Substitutions in a minibinder against a cyclin N-terminal domain-containing protein

The starting design is a 75-residue minibinder that rests its first and fourth helices against the target, a cyclin N-terminal domain-containing protein from Opisthokonta.

Target sequence: MNHSPSSHRLRSFLSLSIPDTFTVDRICRCIYRGQLSLYTIFTAKHIYDKALQRINFDETLKHHRKLVENHYLVFISCVIIASKVYMDLSYTNISWTEICHFPVVHLNRTERLVLRIIDYDVIVPFPILEQISISYGCSRKHQKKNEERCGVFRRFFSRILSPFMCMS

Starting design: PFNDERVRRILAALGGLSDERIEEVVKVVKKAAASRDVEEVRRVLRKELGKDPDLSEEKIKRAIRYIVLYLENMD

Co-folded model of the target and the binder:
Amino acid sequence: MNHSPSSHRLRSFLSLSIPDTFTVDRICRCIYRGQLSLYTIFTAKHIYDKALQRINFDETLKHHRKLVENHYLVFISCVIIASKVYMDLSYTNISWTEICHFPVVHLNRTERLVLRIIDYDVIVPFPILEQISISYGCSRKHQKKNEERCGVFRRFFSRILSPFMCMS
Amino acid sequence: PFNDERVRRILAALGGLSDERIEEVVKVVKKAAASRDVEEVRRVLRKELGKDPDLSEEKIKRAIRYIVLYLENMD
């Protein structure tokens, strides 16, 4: 199994919300196959966490608790939503079946349910994306002896994420 | 069924549109959505939002994607 430094950090990031390591590994493989940006994944995780919060704390939505037991399907649906709103070129839902190895009918249904659960609130405020980006970069920084640490690492990370900093 | 309030919130989330302008755009979207032709909705929205000097091309693209996402998934 190929474990680049970003692969370990990505797994740690996803594990904050998804307890099953097998599911996290499946999601990571989809991210690589789909060539998905970190920006898309940060957005998707925020949408995912919002949906979980709504299901757990809104009594009118608690009947959706069974849906969240399929963490893989729900998270991939959040990735699909994020890609459709934020990317210039997004895959079709049929193309997503090839990336995630899941039937399109289930992807379509789950996409619709997630949108309904979050009341179509798919825009991620810039302060939240900044917090996610910093937290993700901090996980990399505990490995500071890798490459140039400190300020150089922060400047590098900021340049990678600068486009989405303008999107809030 | 088409939900005017949902589309209002989408347009408000962009920033840069007055409440009056948002209402005008909601009416245009509602009329275009009646055709059930997503490409017609995209064309109409691009033309209508292109009238607003405070909206960047990126905001216009995002608004269209967001409204189309809603229209493709509404019950």

From helix 1, binder Arg6 and Arg9 form salt bridges with target Asp119. Along helix 4, binder Lys61 and Arg65 pair with target Asp88, while Tyr66, Leu69, Tyr70 and Asn73 cover a largely hydrophobic patch made of target Leu115, Tyr120, Val122 and Ile123. All structures and binding changes here are computed predictions, not experimental observations.

1. What happens when the binder takes Glu58Thr and Asp75Arg together? The pair is predicted to impair binding. Thr58 removes a negative charge near target Asp88, but Arg75 puts a positive one near target Arg112 and Arg116. New repulsion may outweigh the relief, though the variant has no reliable placement to confirm this.

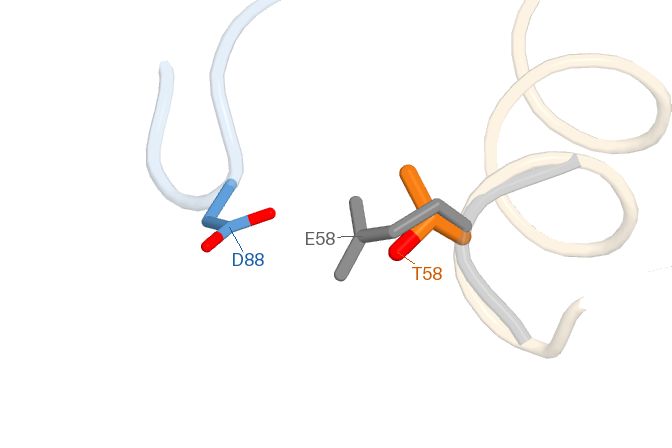
Glu58Thr beside target Asp88, overlaid on the earlier pose, with the old side chain gray, the new one orange and the target blue. Throughout, dashed lines are the polar contacts of just the one model drawn; the text counts only contacts that most of the models share.

2. How do Lys61Asn and Asn73Trp, both in helix 4, fare? They are predicted to impair binding. Asn61 lacks the charge that paired with target Asp88, and tryptophan may be too bulky where Asn73 lay against target Leu115 and Tyr120. Either could be responsible.

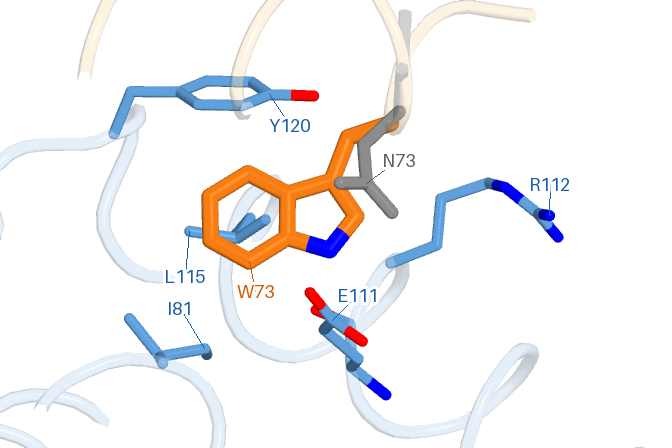
Asn73Trp overlaid on the earlier pose, near target Arg112, Leu115 and Tyr120.

3. What does Arg65Ile do in the middle of helix 4? It is predicted to impair binding severely. Arg65 leans on target Val85, hydrogen bonds to its backbone and forms a salt bridge with target Asp88. Isoleucine can offer packing but neither polar interaction, which probably explains the loss.

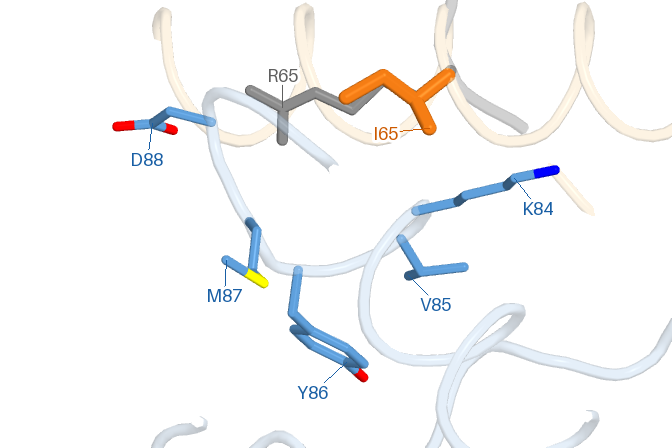
Arg65Ile beside the target stretch from Lys84 to Asp88.

4. And Arg65Met, with a longer, more flexible side chain than isoleucine? This too is predicted to impair binding greatly. Methionine resembles the hydrocarbon stem of arginine without its charged tip, suggesting that reach alone is not enough beside target Val85 and Asp88.

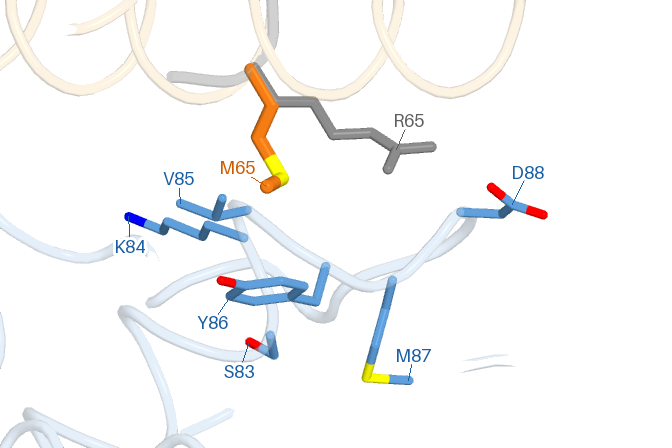
Arg65Met on the earlier pose, with target Ser83 through Asp88.

5. What follows from combining Arg65Lys with Tyr70Gln? A large impairment of binding is predicted. Lysine keeps the charge but lacks arginine's broad hydrogen-bonding group, and glutamine removes the ring that lay against target Tyr120. With both changed, lysine cannot be judged alone.

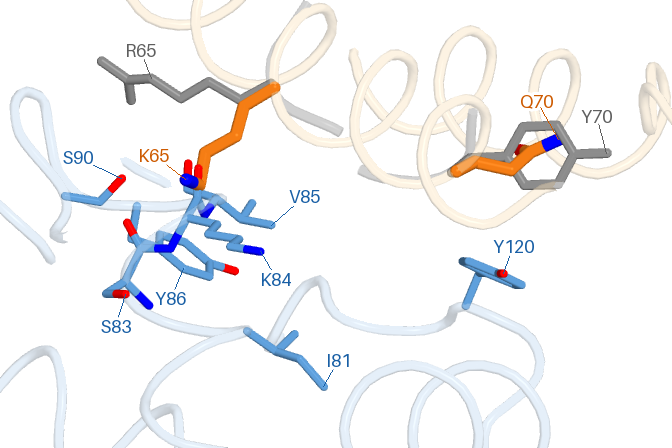
Arg65Lys and Tyr70Gln on the earlier pose, with target residues including Val85 and Tyr120.

6. How does the binder respond to Lys61Ile by itself? The substitution is predicted to impair binding sharply. A hydrophobic side chain replaces a salt-bridge partner of target Asp88, so the starting design appears to rely on that attraction, in keeping with the variant containing Asn61.

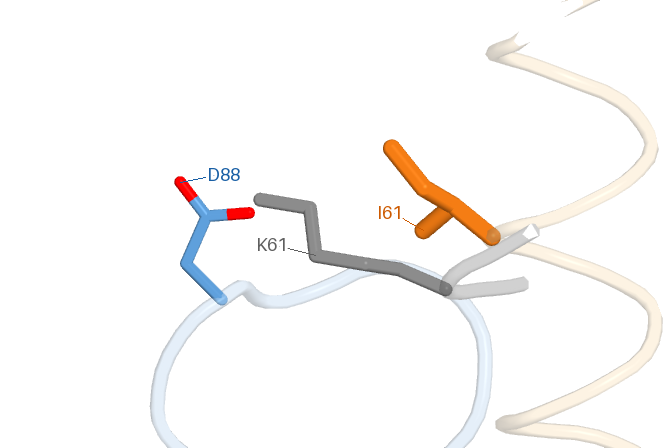
Lys61Ile next to target Asp88.

7. What about Arg9Tyr in helix 1, with Met74Asp in the tail? Together they are predicted to impair binding strongly. Tyrosine cannot keep the salt bridge to target Asp119. Met74 only grazes target Tyr120, so the lost bridge is the more obvious suspect, although the added acid may also matter.

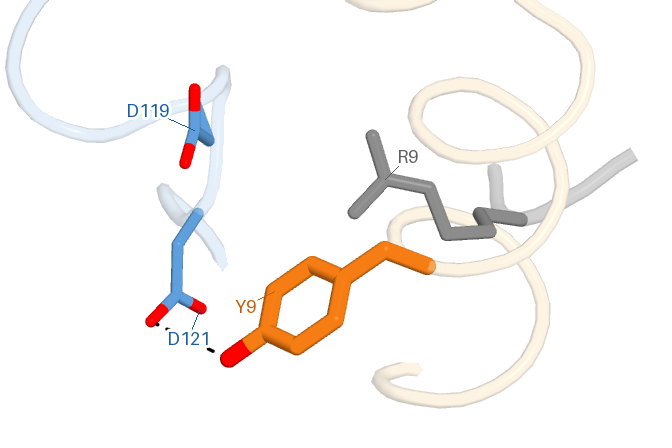
Arg9Tyr near target Asp119 and Asp121.

8. What does Arg9Val do alone? The prediction is that it greatly impairs binding. Valine is short, uncharged and less suited to a helix than arginine. This variant isolates position 9, and the missing bridge to target Asp119 is the likeliest cause.

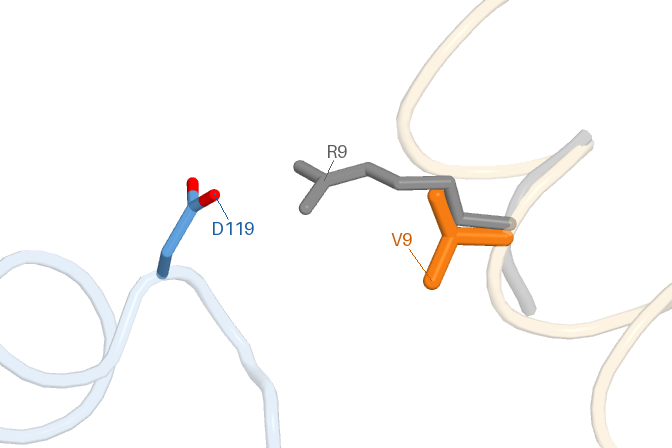
Arg9Val superimposed on the earlier pose, beside target Asp119.

9. Where does Arg9Tyr lead when paired with Glu58Gln? The combination is predicted to impair binding heavily. Gln58 removes the like charge near target Asp88, while Tyr9 again gives up the bridge to target Asp119. Any relief at position 58 seems too small to compensate.

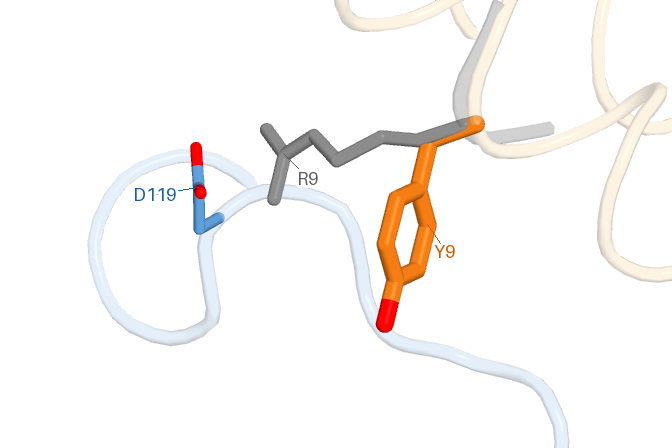
Arg9Tyr and target Asp119, shown on the earlier pose.

10. What comes of removing acids through Glu20Ala and Asp75Asn? Doing so is predicted to impair binding. Glu20, in helix 2, has no lasting contact with the target, and Asp75 only brushes target Arg112 and Arg116. These contacts do not explain the result, though longer-range attraction may be lost.

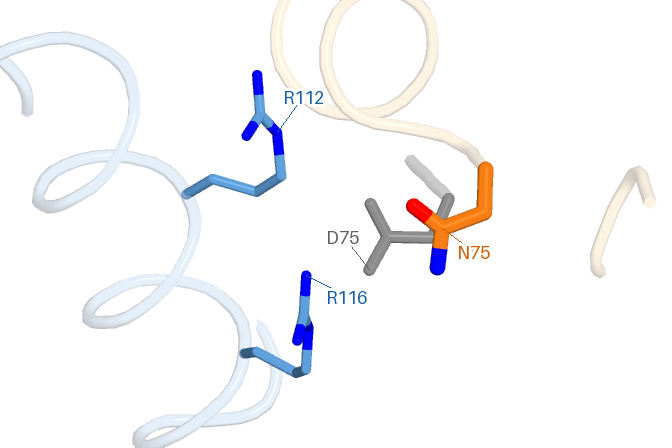
Asp75Asn overlaid on the earlier pose, near target Arg112 and Arg116.

11. How does Arg6Pro play out in helix 1? It is predicted to impair binding. Arg6 engages both the charge and the backbone of target Asp119 and rests on target Tyr120. Proline can reproduce neither polar contact and may also distort the helix.

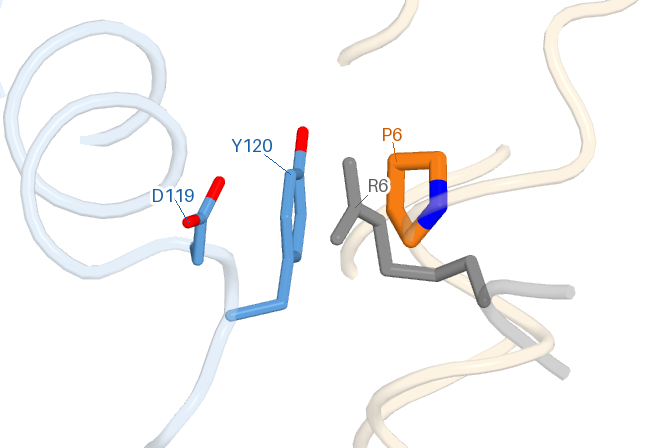
Arg6Pro with target Asp119 and Tyr120.

12. What if the binder ends in an aromatic residue, through Asp75Tyr? This is predicted to impair binding severely. The faint contacts of Asp75 with target Arg112 and Arg116 hardly account for so large an effect. Still, arginine, asparagine and tyrosine here all appear in poorer variants, hinting that an acid suits this basic neighbourhood.

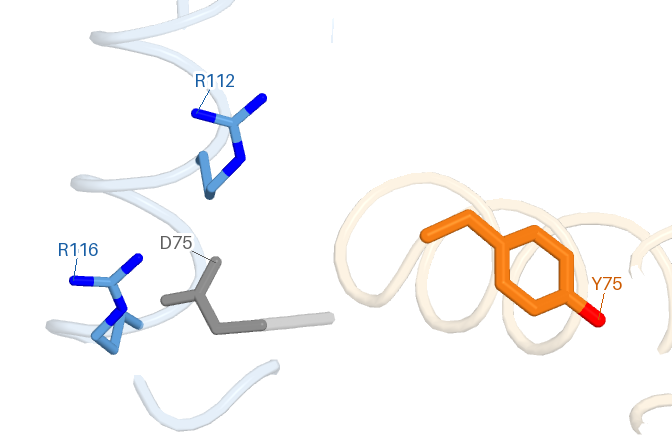
Asp75Tyr placed on the earlier pose, by target Arg112 and Arg116.

13. What is the net effect of Glu58Arg and Tyr70Asn? They are predicted to impair binding greatly. Arg58 could in principle attract target Asp88, but Asn70 gives up the aromatic packing against target Tyr120. As with Tyr70Gln, losing the ring is a plausible cause that is not isolated.

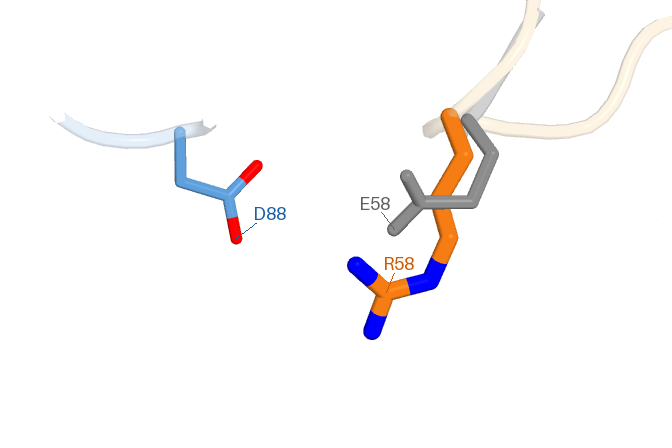
Glu58Arg superimposed on the earlier pose, near target Asp88.

14. What does Asn73Thr do at the end of helix 4? It is predicted to improve binding greatly, and this variant replaces the starting design as the running best. Asn73 lay against target Leu115 and Tyr120, with a backbone hydrogen bond to the latter. Thr73 keeps that bond and the Leu115 contact, nestles against target Arg112, and adds a hydrogen bond to target Tyr120 and a backbone bond to target Arg116. Binder Glu72 also gains a backbone bond to target Arg112. Threonine's compact pairing of methyl and hydroxyl groups seems to suit this partly greasy, partly polar spot.

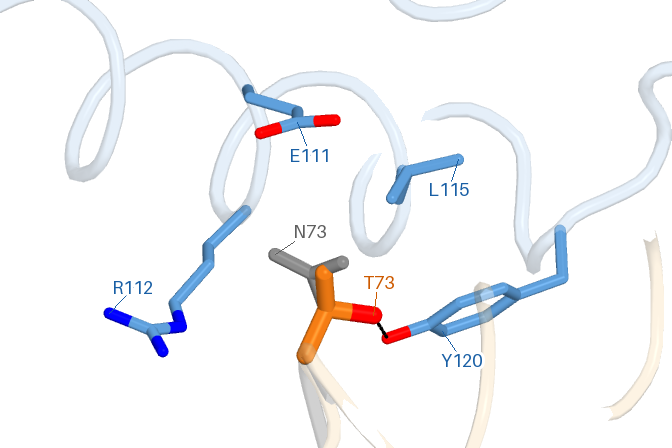
Asn73Thr among target Glu111, Arg112, Leu115 and Tyr120.

15. With Thr73 carried forward, how do Arg9Phe and Tyr66His fare? They are predicted to impair binding sharply. Phe9 cannot pair with target Asp119. Tyr66 lies across target Tyr120, Val122 and Ile123 and hydrogen bonds to the backbone there, a reach that the smaller histidine probably lacks. Both losses may contribute.

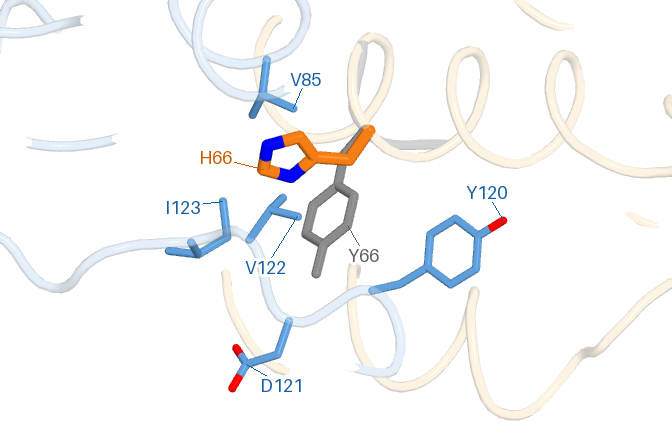
Tyr66His on the earlier pose, with target Val85 and Tyr120 through Ile123.

16. What results from trimming side chains with Lys61Ala and Leu69Val? Binding is predicted to be greatly impaired. In the running best, Lys61 only skims target Asp88, whereas Leu69 sits against target Leu115. Valine may fall short of that partner, though the loss of charge at position 61 cannot be excluded.

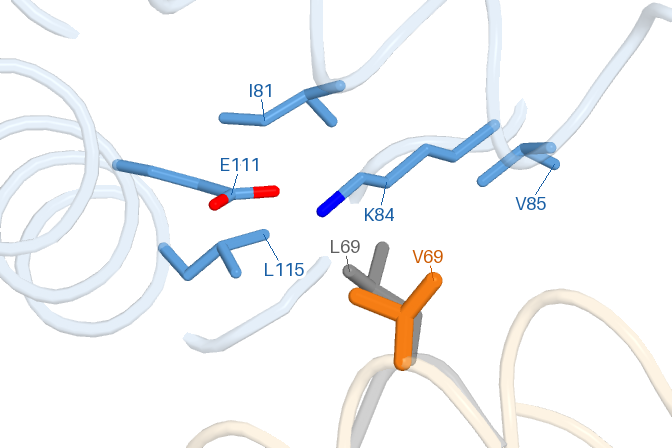
Leu69Val overlaid on the earlier pose, near target Ile81, Val85 and Leu115.

17. What happens with Ile10Met and Asp54Gly, at positions that make no consistent target contact? The pair is predicted to improve binding greatly, and both join Thr73 in the running best. Met10 reaches from helix 1 to target Tyr120, while binder Ala13 now meets target Ile123 and binder Tyr66 meets target Val85. Flexible methionine plausibly extends the hydrophobic interface. Gly54 still makes no regular contact but could alter its loop, so neither substitution can take sole credit.

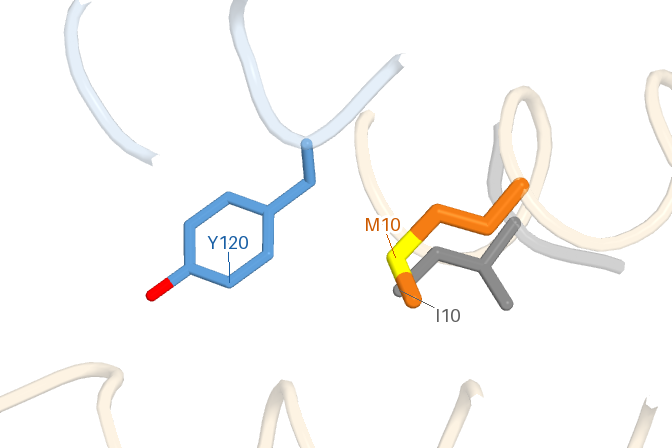
Ile10Met beside target Tyr120.

18. How do Arg62Glu and Thr73Gln affect the design? They are predicted to impair binding severely, and neither is kept. Arg62 spans target Val85, Tyr86 and Ile123, whereas the shorter Glu62 touches only Tyr86. Gln73 lies against target Leu115 and Tyr120 but loses threonine's hydrogen bonds and its contact with target Arg112. The binder shifts, and its Leu14 parts from target Ile123, suggesting that the disturbance spreads to helix 1.

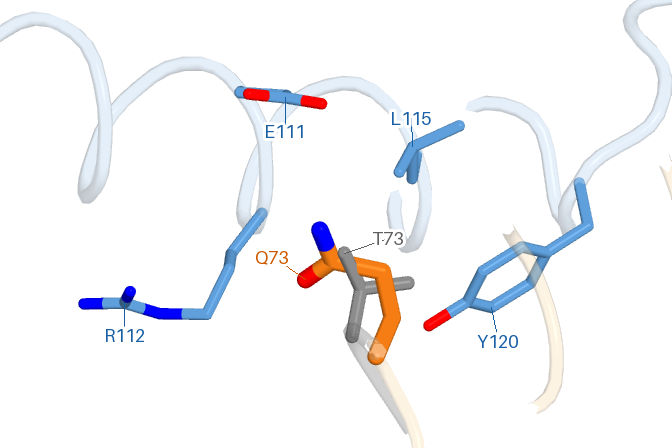
Thr73Gln among target Glu111, Arg112, Leu115 and Tyr120.

The best design overall carries Ile10Met, Asp54Gly and Asn73Thr. It is predicted to bind far better than the start, and its interface is modelled with confidence.

Final design: PFNDERVRRMLAALGGLSDERIEEVVKVVKKAAASRDVEEVRRVLRKELGKDPGLSEEKIKRAIRYIVLYLETMD

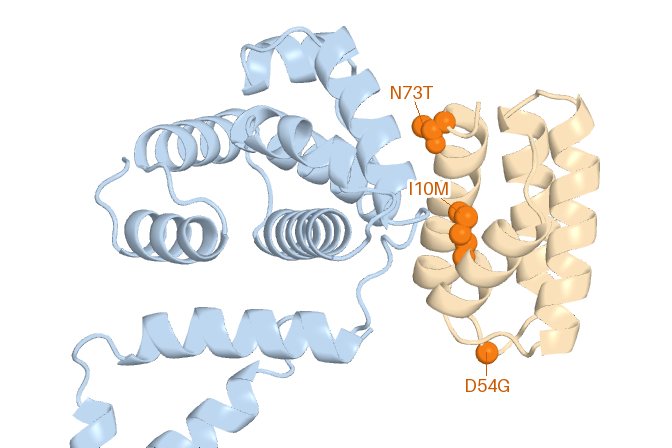
The final complex, with the target pale blue, the binder pale orange and the side chains that differ from the start as orange spheres.

Against this target, the predictions favor a hydrophobic centre flanked by complementary charges. Binder Met10, Tyr66 and Tyr70 gather around target Tyr120, binder Ala13 and Leu14 and the long side chain of Arg62 cover target Ile123, and binder Leu69 meets target Leu115. Position 73 does best with a compact threonine that both packs and hydrogen bonds. On the flanks, arginines are favored at binder positions 6 and 9, facing target Asp119, and at 65, facing target Asp88 and the nearby backbone. Lys61 and an acidic Asp75 also seem worth keeping.

Most of the poorer variants cannot be placed reliably on the target, so their lessons are inferred from the contacts they give up. With that caution, the predictions argue against uncharged replacements for Arg6, Arg9 and Arg65. Less certainly, because these substitutions come in pairs, they also disfavor smaller side chains at 62, 66, 69 and 70 and longer ones at 73.